# Antibody mutations against a Butyrivibrio HxsD-like protein

The target is an HxsD-like protein, or possibly one domain of it, from an unclassified Butyrivibrio. Its site is largely helical, with small and hydrophobic side chains flanked by charged ones.

Target sequence: MNNSVALTKKFYDKSSILAAIAAYKGFANIKMDENHEYYICTVVSSKPDPQLVLKEFSNYVLGLMNL

Starting antibody Fv: VH: QVQLVQSGAEVKKPGASVKVSCKASGYNVTYGYLHWVRQAPGQRLEWMGDIFYRFNYAGYNQKFKGRVTITRDTSASTAYMELSSLRSEDTAVYYCAREFPFKVDSWGQGTLVTVSS VL: DIVMTQSPLSLPVTPGEPASISCRSRQSLDDELGLLTFAWYLQKPGQSPQLLIYKVSDRASGVPDRFSGSGSGTDFTLKISRVEAEDVGVYYCFQLLDDSSTFGGGTKLEIK

In silico complex, binder last:
Amino acid sequence: MNNSVALTKKFYDKSSILAAIAAYKGFANIKMDENHEYYICTVVSSKPDPQLVLKEFSNYVLGLMNL
Amino acid sequence: QVQLVQSGAEVKKPGASVKVSCKASGYNVTYGYLHWVRQAPGQRLEWMGDIFYRFNYAGYNQKFKGRVTITRDTSASTAYMELSSLRSEDTAVYYCAREFPFKVDSWGQGTLVTVSS
Amino acid sequence: DIVMTQSPLSLPVTPGEPASISCRSRQSLDDELGLLTFAWYLQKPGQSPQLLIYKVSDRASGVPDRFSGSGSGTDFTLKISRVEAEDVGVYYCFQLLDDSSTFGGGTKLEIK
Repeated sequence: MNNSVALTKKFYDKSSILAAIAAYKGFANIKMDENHEYYICTVVSSKPDPQLVLKEFSNYVLGLMNL
Repeated sequence: QVQLVQSGAEVKKPGASVKVSCKASGYNVTYGYLHWVRQAPGQRLEWMGDIFYRFNYAGYNQKFKGRVTITRDTSASTAYMELSSLRSEDTAVYYCAREFPFKVDSWGQGTLVTVSS
Repeated sequence: DIVMTQSPLSLPVTPGEPASISCRSRQSLDDELGLLTFAWYLQKPGQSPQLLIYKVSDRASGVPDRFSGSGSGTDFTLKISRVEAEDVGVYYCFQLLDDSSTFGGGTKLEIK
């Protein structure tokens, strides 16, 4: 349906999301919007399947925060 | 701690290929990039390319177009750099280096590749 | 490729004196994502390069506070407030922006 994920500001930090966006830049264009509660990350384009990218991106962000 | 251990020195003739390995330990290789950098005798450091383990996605310095291939085996925590059609000017020390996040902070010991007739 | 020009190429210093190394890029290295990817390395004789400064001004683990980095846009500087004998080697600036990375040409620091 859509190529977006909502990451609650309660648990996710912005710097980890931006680092992940930069790391994925070689094969995916990911944009971040935000509202009061969430960072909204959208796969605008990608060489791999956008749904696979989005799932792996979300896991990558979590991994960065736990390091 | 983070360690990058490279394969041993190689002596090659012009026209041959060389494949250098870089085995990582002490971190999860699926985070960040692994870079390849070389240094000819008396010369500056020269970036060759990198690989993102998680997606097996490699990027290359245009200078080496078509001659360099970077690959990895995630289960072995090992990356490889293969340089083909070797010339005498490819004589250099080849390094692998870990990036995370956006700092390249751990380097392998280097692999001397000598290309001579 | 983003060309990186270092100056000076050779820097003889007296122990205890300050040193300053400049790195200039052909195009701005300002990062729209807010991730500064400019670094300084020291390669001591016979060794692999060692990270000194990343994100323009952050010292790597174990790097003495006599080393400092600054700059933005196209102009970056590494300063050593008091040079010590162990500081000899070749200093490289490095950038990791867009889809390629480049090193500066190096600055050889020597004790005179």

Numbering is sequential along each chain. All structures and binding effects here are model predictions, and experiments might disagree. Each mutant is made from and compared with the baseline, the best design so far.

## 1. Heavy-chain position 54

Q: Heavy-chain Arg54, in CDR-H2, forms a salt bridge with target Glu56 and rests against target Tyr60. What does lysine in its place do?

A: Computed binding goes down, and the mutant cannot be placed reliably. Lysine keeps the charge, so arginine's reach or flat guanidinium group may matter.

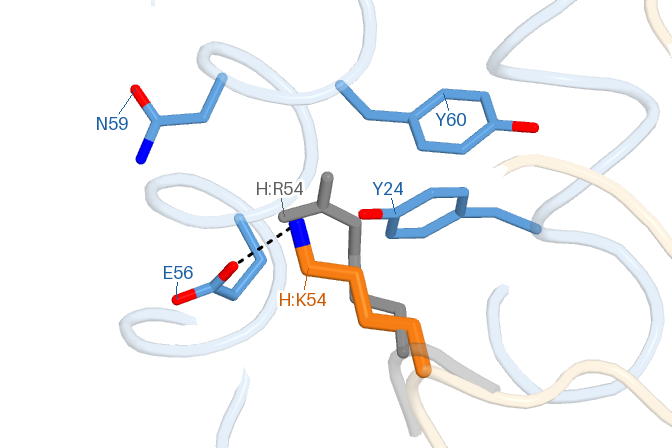
Lysine (orange) in place of heavy-chain Arg54 (gray), with target Tyr24, Glu56, Asn59 and Tyr60 (blue). Each close-up shows one of several predicted models, with close polar atoms joined by dashes; a bond that most other predictions lack is treated as absent in the text.

## 2. Heavy-chain position 52

Q: Heavy-chain Phe52, in CDR-H2, touches target Ala23, Tyr24, Phe27 and Tyr60. How does isoleucine fare in its place?

A: It is predicted to impair binding, and its pose is uncertain. A branched side chain may fit this aromatic patch less well than a flat ring.

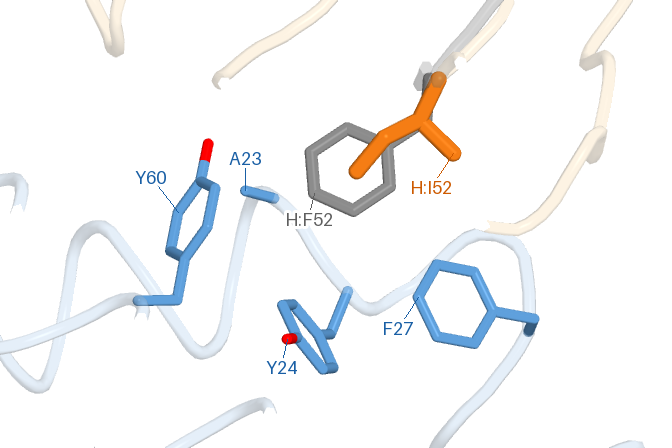
Isoleucine in place of heavy-chain Phe52, with target Ala23, Tyr24, Phe27 and Tyr60.

## 3. Heavy-chain position 32

Q: The backbone of heavy-chain Gly32, in CDR-H1, hydrogen-bonds to target Tyr60. What happens with alanine in its place?

A: The calculation disfavors it and finds no dependable pose. Even a methyl group may crowd this close approach or alter the loop's shape.

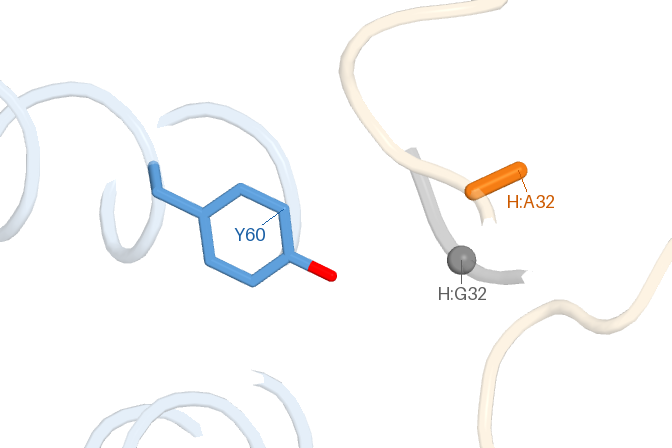
Alanine in place of heavy-chain Gly32, with target Tyr60.

## 4. Heavy-chain position 52

Q: What about methionine in place of heavy-chain Phe52, against target Ala23 and the neighboring rings?

A: The predicted effect is negative, with an unreliable pose. Methionine is flexible and hydrophobic, but apparently does not reproduce the ring's fit.

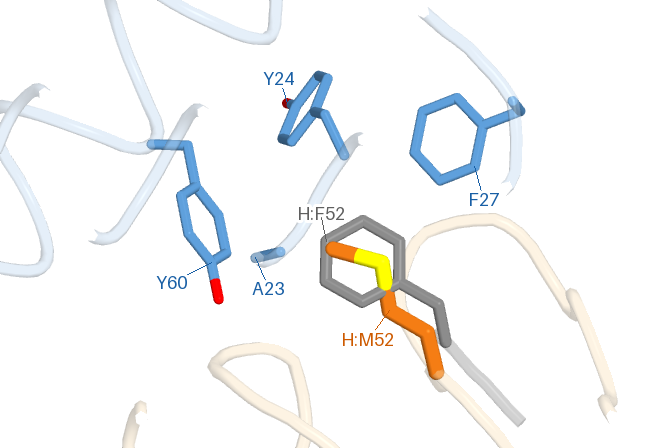
Methionine in place of heavy-chain Phe52, with target Ala23, Tyr24, Phe27 and Tyr60.

## 5. Heavy-chain position 101

Q: Heavy-chain Pro101, in CDR-H3, has no lasting contact with the target. What does lysine in its place do?

A: It is predicted to improve binding and joins the baseline. Lysine hydrogen-bonds to target Ser16 and the backbone of target Leu64, and also lies against Leu64. These new contacts probably outweigh several lost by heavy-chain Phe55.

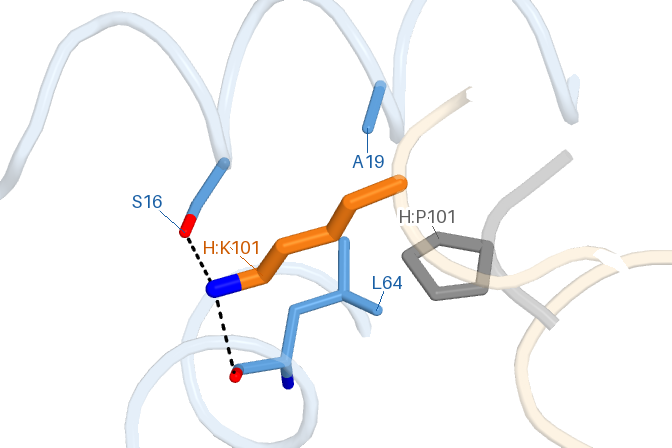
Lysine in place of heavy-chain Pro101, with target Ser16, Ala19 and Leu64.

## 6. Heavy-chain position 54

Q: How does tyrosine fare in place of heavy-chain Arg54, which pairs with target Glu56 and touches target Tyr60?

A: Computed binding goes down. Tyrosine touches both residues and hydrogen-bonds to the side chain and backbone of Glu56, but these bonds may not repay the lost salt bridge.

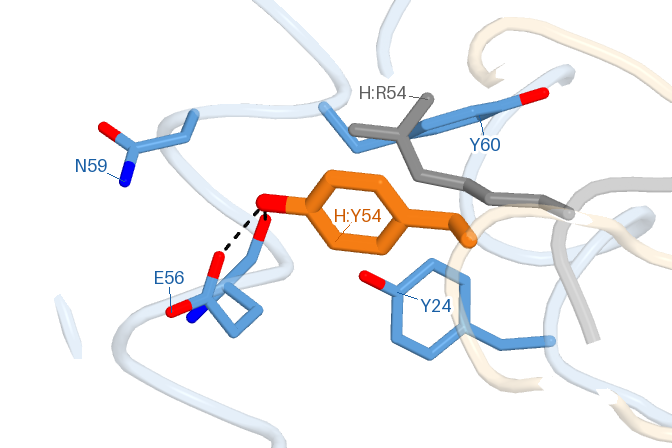
Tyrosine in place of heavy-chain Arg54, with target Tyr24, Glu56, Asn59 and Tyr60.

## 7. Heavy-chain position 55

Q: Heavy-chain Phe55, in CDR-H2, contacts target Tyr24, Phe27 and Glu56. What follows from valine in its place?

A: Predicted binding is about the same, so the baseline stays. Valine reaches only target Phe27, which heavy-chain Phe52 stops touching. The large ring at position 55 seems dispensable.

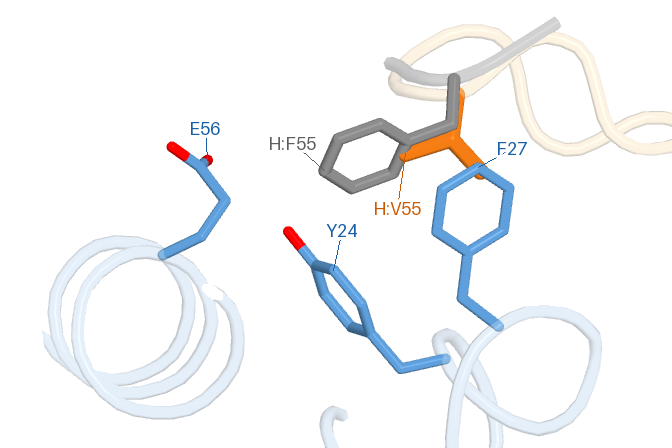
Valine in place of heavy-chain Phe55, with target Tyr24, Phe27 and Glu56.

## 8. Heavy-chain positions 52, 57 and 101

Q: What happens with arginine in place of heavy-chain Phe52, leucine in place of Tyr57 and methionine in place of Lys101? The old residues meet the target's aromatic patch, its Gly26, and its Ser16 and Leu64, respectively.

A: The combination is predicted to destabilize the complex greatly, and no trustworthy pose emerges. It removes two rings and the hydrogen-bonding groups at 57 and 101, so no single mutation can be blamed.

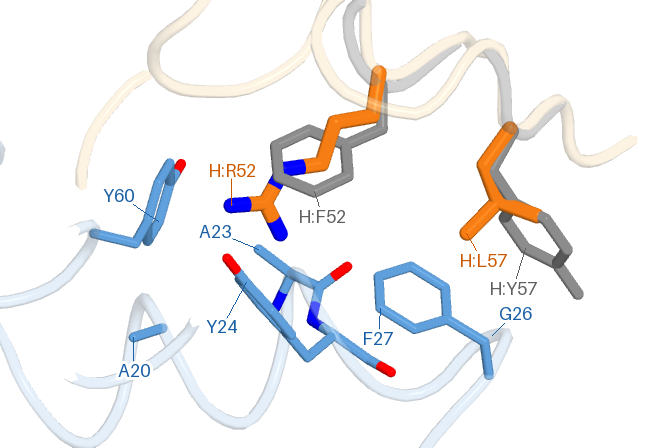
Arginine and leucine in place of heavy-chain Phe52 and Tyr57, laid onto the earlier design's pose, with target Ala23, Tyr24, Gly26, Phe27 and Tyr60.

## 9. Heavy-chain positions 52, 54 and 100

Q: What about aspartate in place of heavy-chain Phe52, tyrosine in place of Arg54 and leucine in place of Phe100? The first two meet the target's aromatic patch and Glu56, while Phe100, in CDR-H3, touches target Leu64 and Leu67.

A: Computed binding hardly moves, and the baseline stays. Aspartate only grazes target Ala23, tyrosine rests on target Tyr60 and leucine keeps target Leu67. Heavy-chain Gly32 loses its hydrogen bond, while other residues gain some packing. The contacts do not explain why so much loss is tolerated.

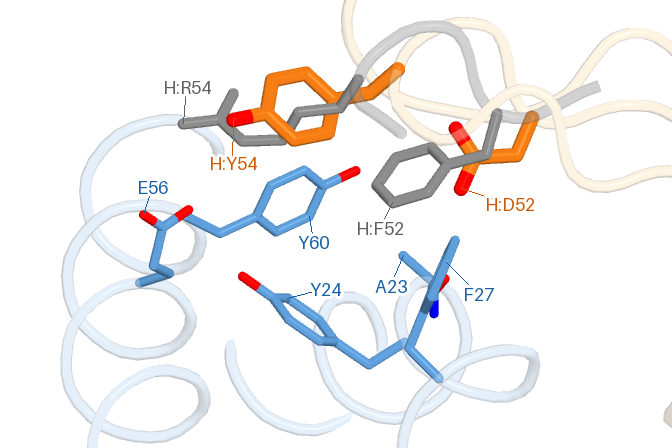
Aspartate and tyrosine in place of heavy-chain Phe52 and Arg54, with target Ala23, Tyr24, Phe27, Glu56 and Tyr60.

## 10. Heavy-chain position 31

Q: Heavy-chain Tyr31, in CDR-H1, lies across target Tyr60, Gly63, Leu64 and Leu67. How does leucine do in its place?

A: The predicted effect is roughly neutral, and tyrosine is kept. Leucine retains target Tyr60 and Gly63, suggesting that the other contacts add little.

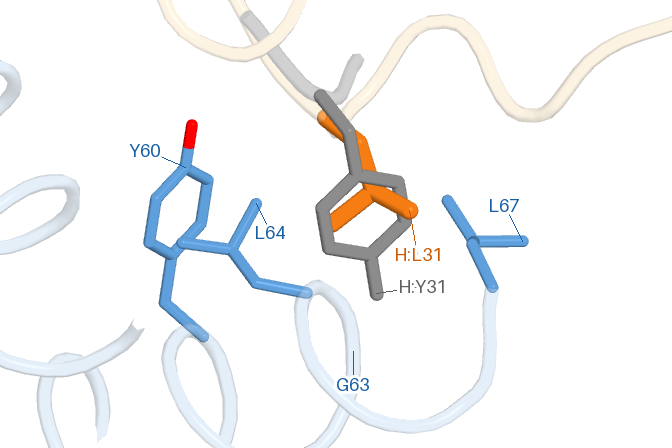
Leucine in place of heavy-chain Tyr31, with target Tyr60, Gly63, Leu64 and Leu67.

## 11. Heavy-chain position 32

Q: What does histidine do in place of heavy-chain Gly32, whose backbone bonds to target Tyr60?

A: The calculation strongly disfavors it and cannot settle on a pose. As with alanine, there may be too little room for a side chain.

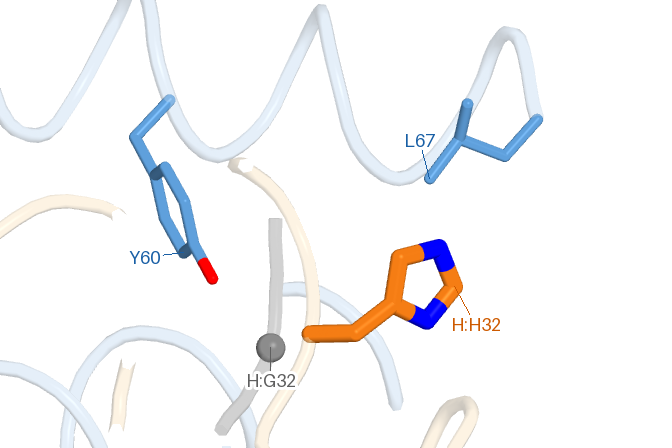
Histidine in place of heavy-chain Gly32, with target Tyr60 and Leu67.

## 12. Heavy-chain positions 55 and 100, light-chain position 33

Q: What follows from valine in place of heavy-chain Phe55, leucine in place of heavy-chain Phe100 and valine in place of light-chain Leu33? Phe55 touches target Tyr24, Phe27 and Glu56, and Phe100 touches target Leu64 and Leu67. Leu33, in CDR-L1, has no stable contact in this baseline.

A: Computed binding goes up, and all three are carried forward. Heavy-chain Val55 keeps target Phe27, heavy-chain Leu100 keeps target Leu67, and light-chain Val33 meets target Leu18. Heavy-chain Arg54 also gains a hydrogen bond to target Tyr24. Smaller side chains may let the surfaces settle together, but Val55 alone was neutral and no single mutation can take the credit.

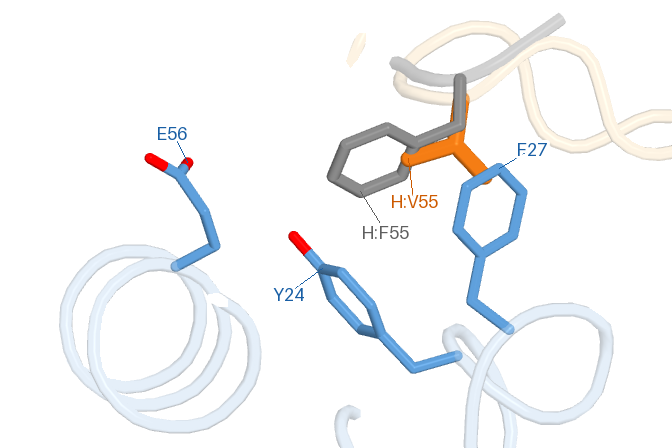
Valine in place of heavy-chain Phe55, with target Tyr24, Phe27 and Glu56.

## 13. Heavy-chain position 33

Q: Heavy-chain Tyr33, in CDR-H1, touches target Ala23 and Lys25 and hydrogen-bonds to the Ala23 backbone. What about methionine in its place?

A: It is predicted to stabilize the complex and enters the baseline. Methionine touches only target Ala23, while heavy-chain Tyr57 moves its contact from target Lys25 to Phe27, and heavy-chain Arg54 loses its bond to target Tyr24. A flexible nonpolar chain may suit the small alanine, though the contacts alone do not explain the gain.

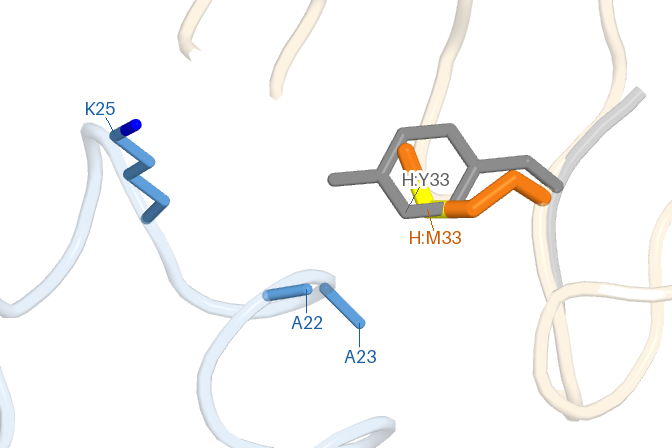
Methionine in place of heavy-chain Tyr33, with target Ala22, Ala23 and Lys25.

## 14. Heavy-chain position 32

Q: How does methionine fare in place of heavy-chain Gly32, the backbone partner of target Tyr60?

A: Predicted binding goes down. Methionine finds no lasting contact, and the bond to Tyr60 passes to the backbone of heavy-chain Tyr31. Heavy-chain Lys101 loses a salt bridge it has by now formed with target Asp13, suggesting that added bulk disturbs neighboring loops.

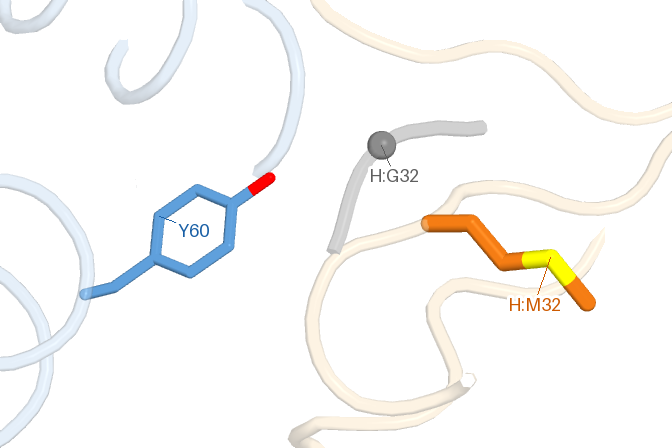
Methionine in place of heavy-chain Gly32, with target Tyr60.

## 15. Heavy-chain positions 57 and 101, light-chain position 98

Q: What happens with glutamine in place of heavy-chain Tyr57, tyrosine in place of heavy-chain Lys101 and alanine in place of light-chain Asp98? Tyr57 covers target Gly26 and Phe27, Lys101 bonds to target Asp13 and Ser16, and Asp98 brushes target Lys25.

A: The predicted effect is strongly negative, and the antibody shifts on the target. Glutamine makes only faint contacts, tyrosine just leans on target Ser16, and alanine has no steady partner. Losing lysine's polar bonds is a plausible cause, but the mutations cannot be separated.

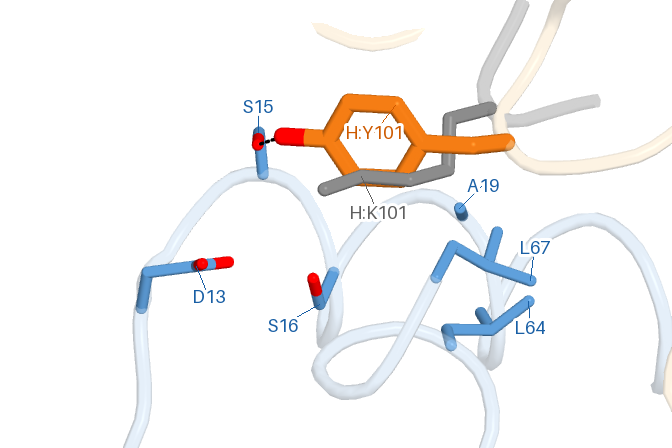
Tyrosine in place of heavy-chain Lys101, with target Asp13, Ser16, Ala19 and Leu64.

## 16. Heavy-chain position 52

Q: Heavy-chain Phe52 now touches target Ala23, Tyr24 and Tyr60. What does tyrosine in its place do?

A: Computed binding falls sharply. Tyrosine hydrogen-bonds to the backbone of target Ala22 and lies against Ala22 and Ala23, leaving both target rings. Heavy-chain Lys101 also loses its salt bridge. The hydroxyl may draw the ring out of position.

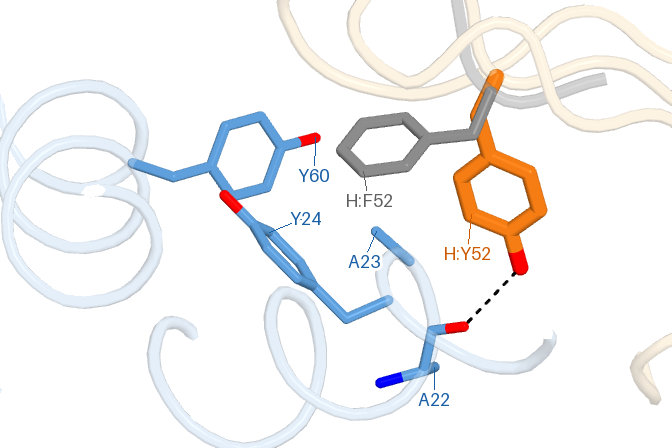
Tyrosine in place of heavy-chain Phe52, with target Ala22, Ala23, Tyr24 and Tyr60.

## The best design and what this target wants

Mutant 13 is the best overall, with a confidently modelled interface and far better predicted binding than the start. It carries heavy-chain Met33, Val55, Leu100 and Lys101, plus light-chain Val33.

Final sequence: VH: QVQLVQSGAEVKKPGASVKVSCKASGYNVTYGMLHWVRQAPGQRLEWMGDIFYRVNYAGYNQKFKGRVTITRDTSASTAYMELSSLRSEDTAVYYCARELKFKVDSWGQGTLVTVSS VL: DIVMTQSPLSLPVTPGEPASISCRSRQSLDDEVGLLTFAWYLQKPGQSPQLLIYKVSDRASGVPDRFSGSGSGTDFTLKISRVEAEDVGVYYCFQLLDDSSTFGGGTKLEIK

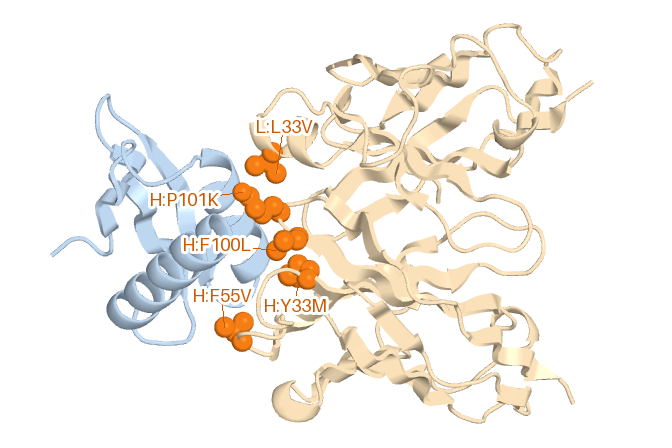
The whole final complex, with the target pale blue, the binder pale orange and side chains that differ from the start as orange spheres.

The predictions favor lysine at heavy-chain 101, reaching target Asp13 and Ser16, and glycine at heavy-chain 32, close against target Tyr60. They favor methionine over tyrosine at heavy-chain 33, beside target Ala23. Phenylalanine at heavy-chain 52 and arginine at 54 beat every single replacement tried, although one triple mutant tolerates losing both and the final Arg54 touches Tyr60 without its salt bridge.

Moderate hydrophobic side chains appear sufficient at heavy-chain 31, 55 and 100 and light-chain 33. Heavy-chain Tyr57 covers target Gly26 and Phe27, heavy-chain Phe102 covers target Leu18, Ala19 and Ala22, and light-chain Glu32 pairs with target Lys14, but none is tested alone.

The calculations argue against any of the side chains tried at heavy-chain 32, and against trading ring packing at heavy-chain 52 or the charge at 54 merely for new hydrogen bonds.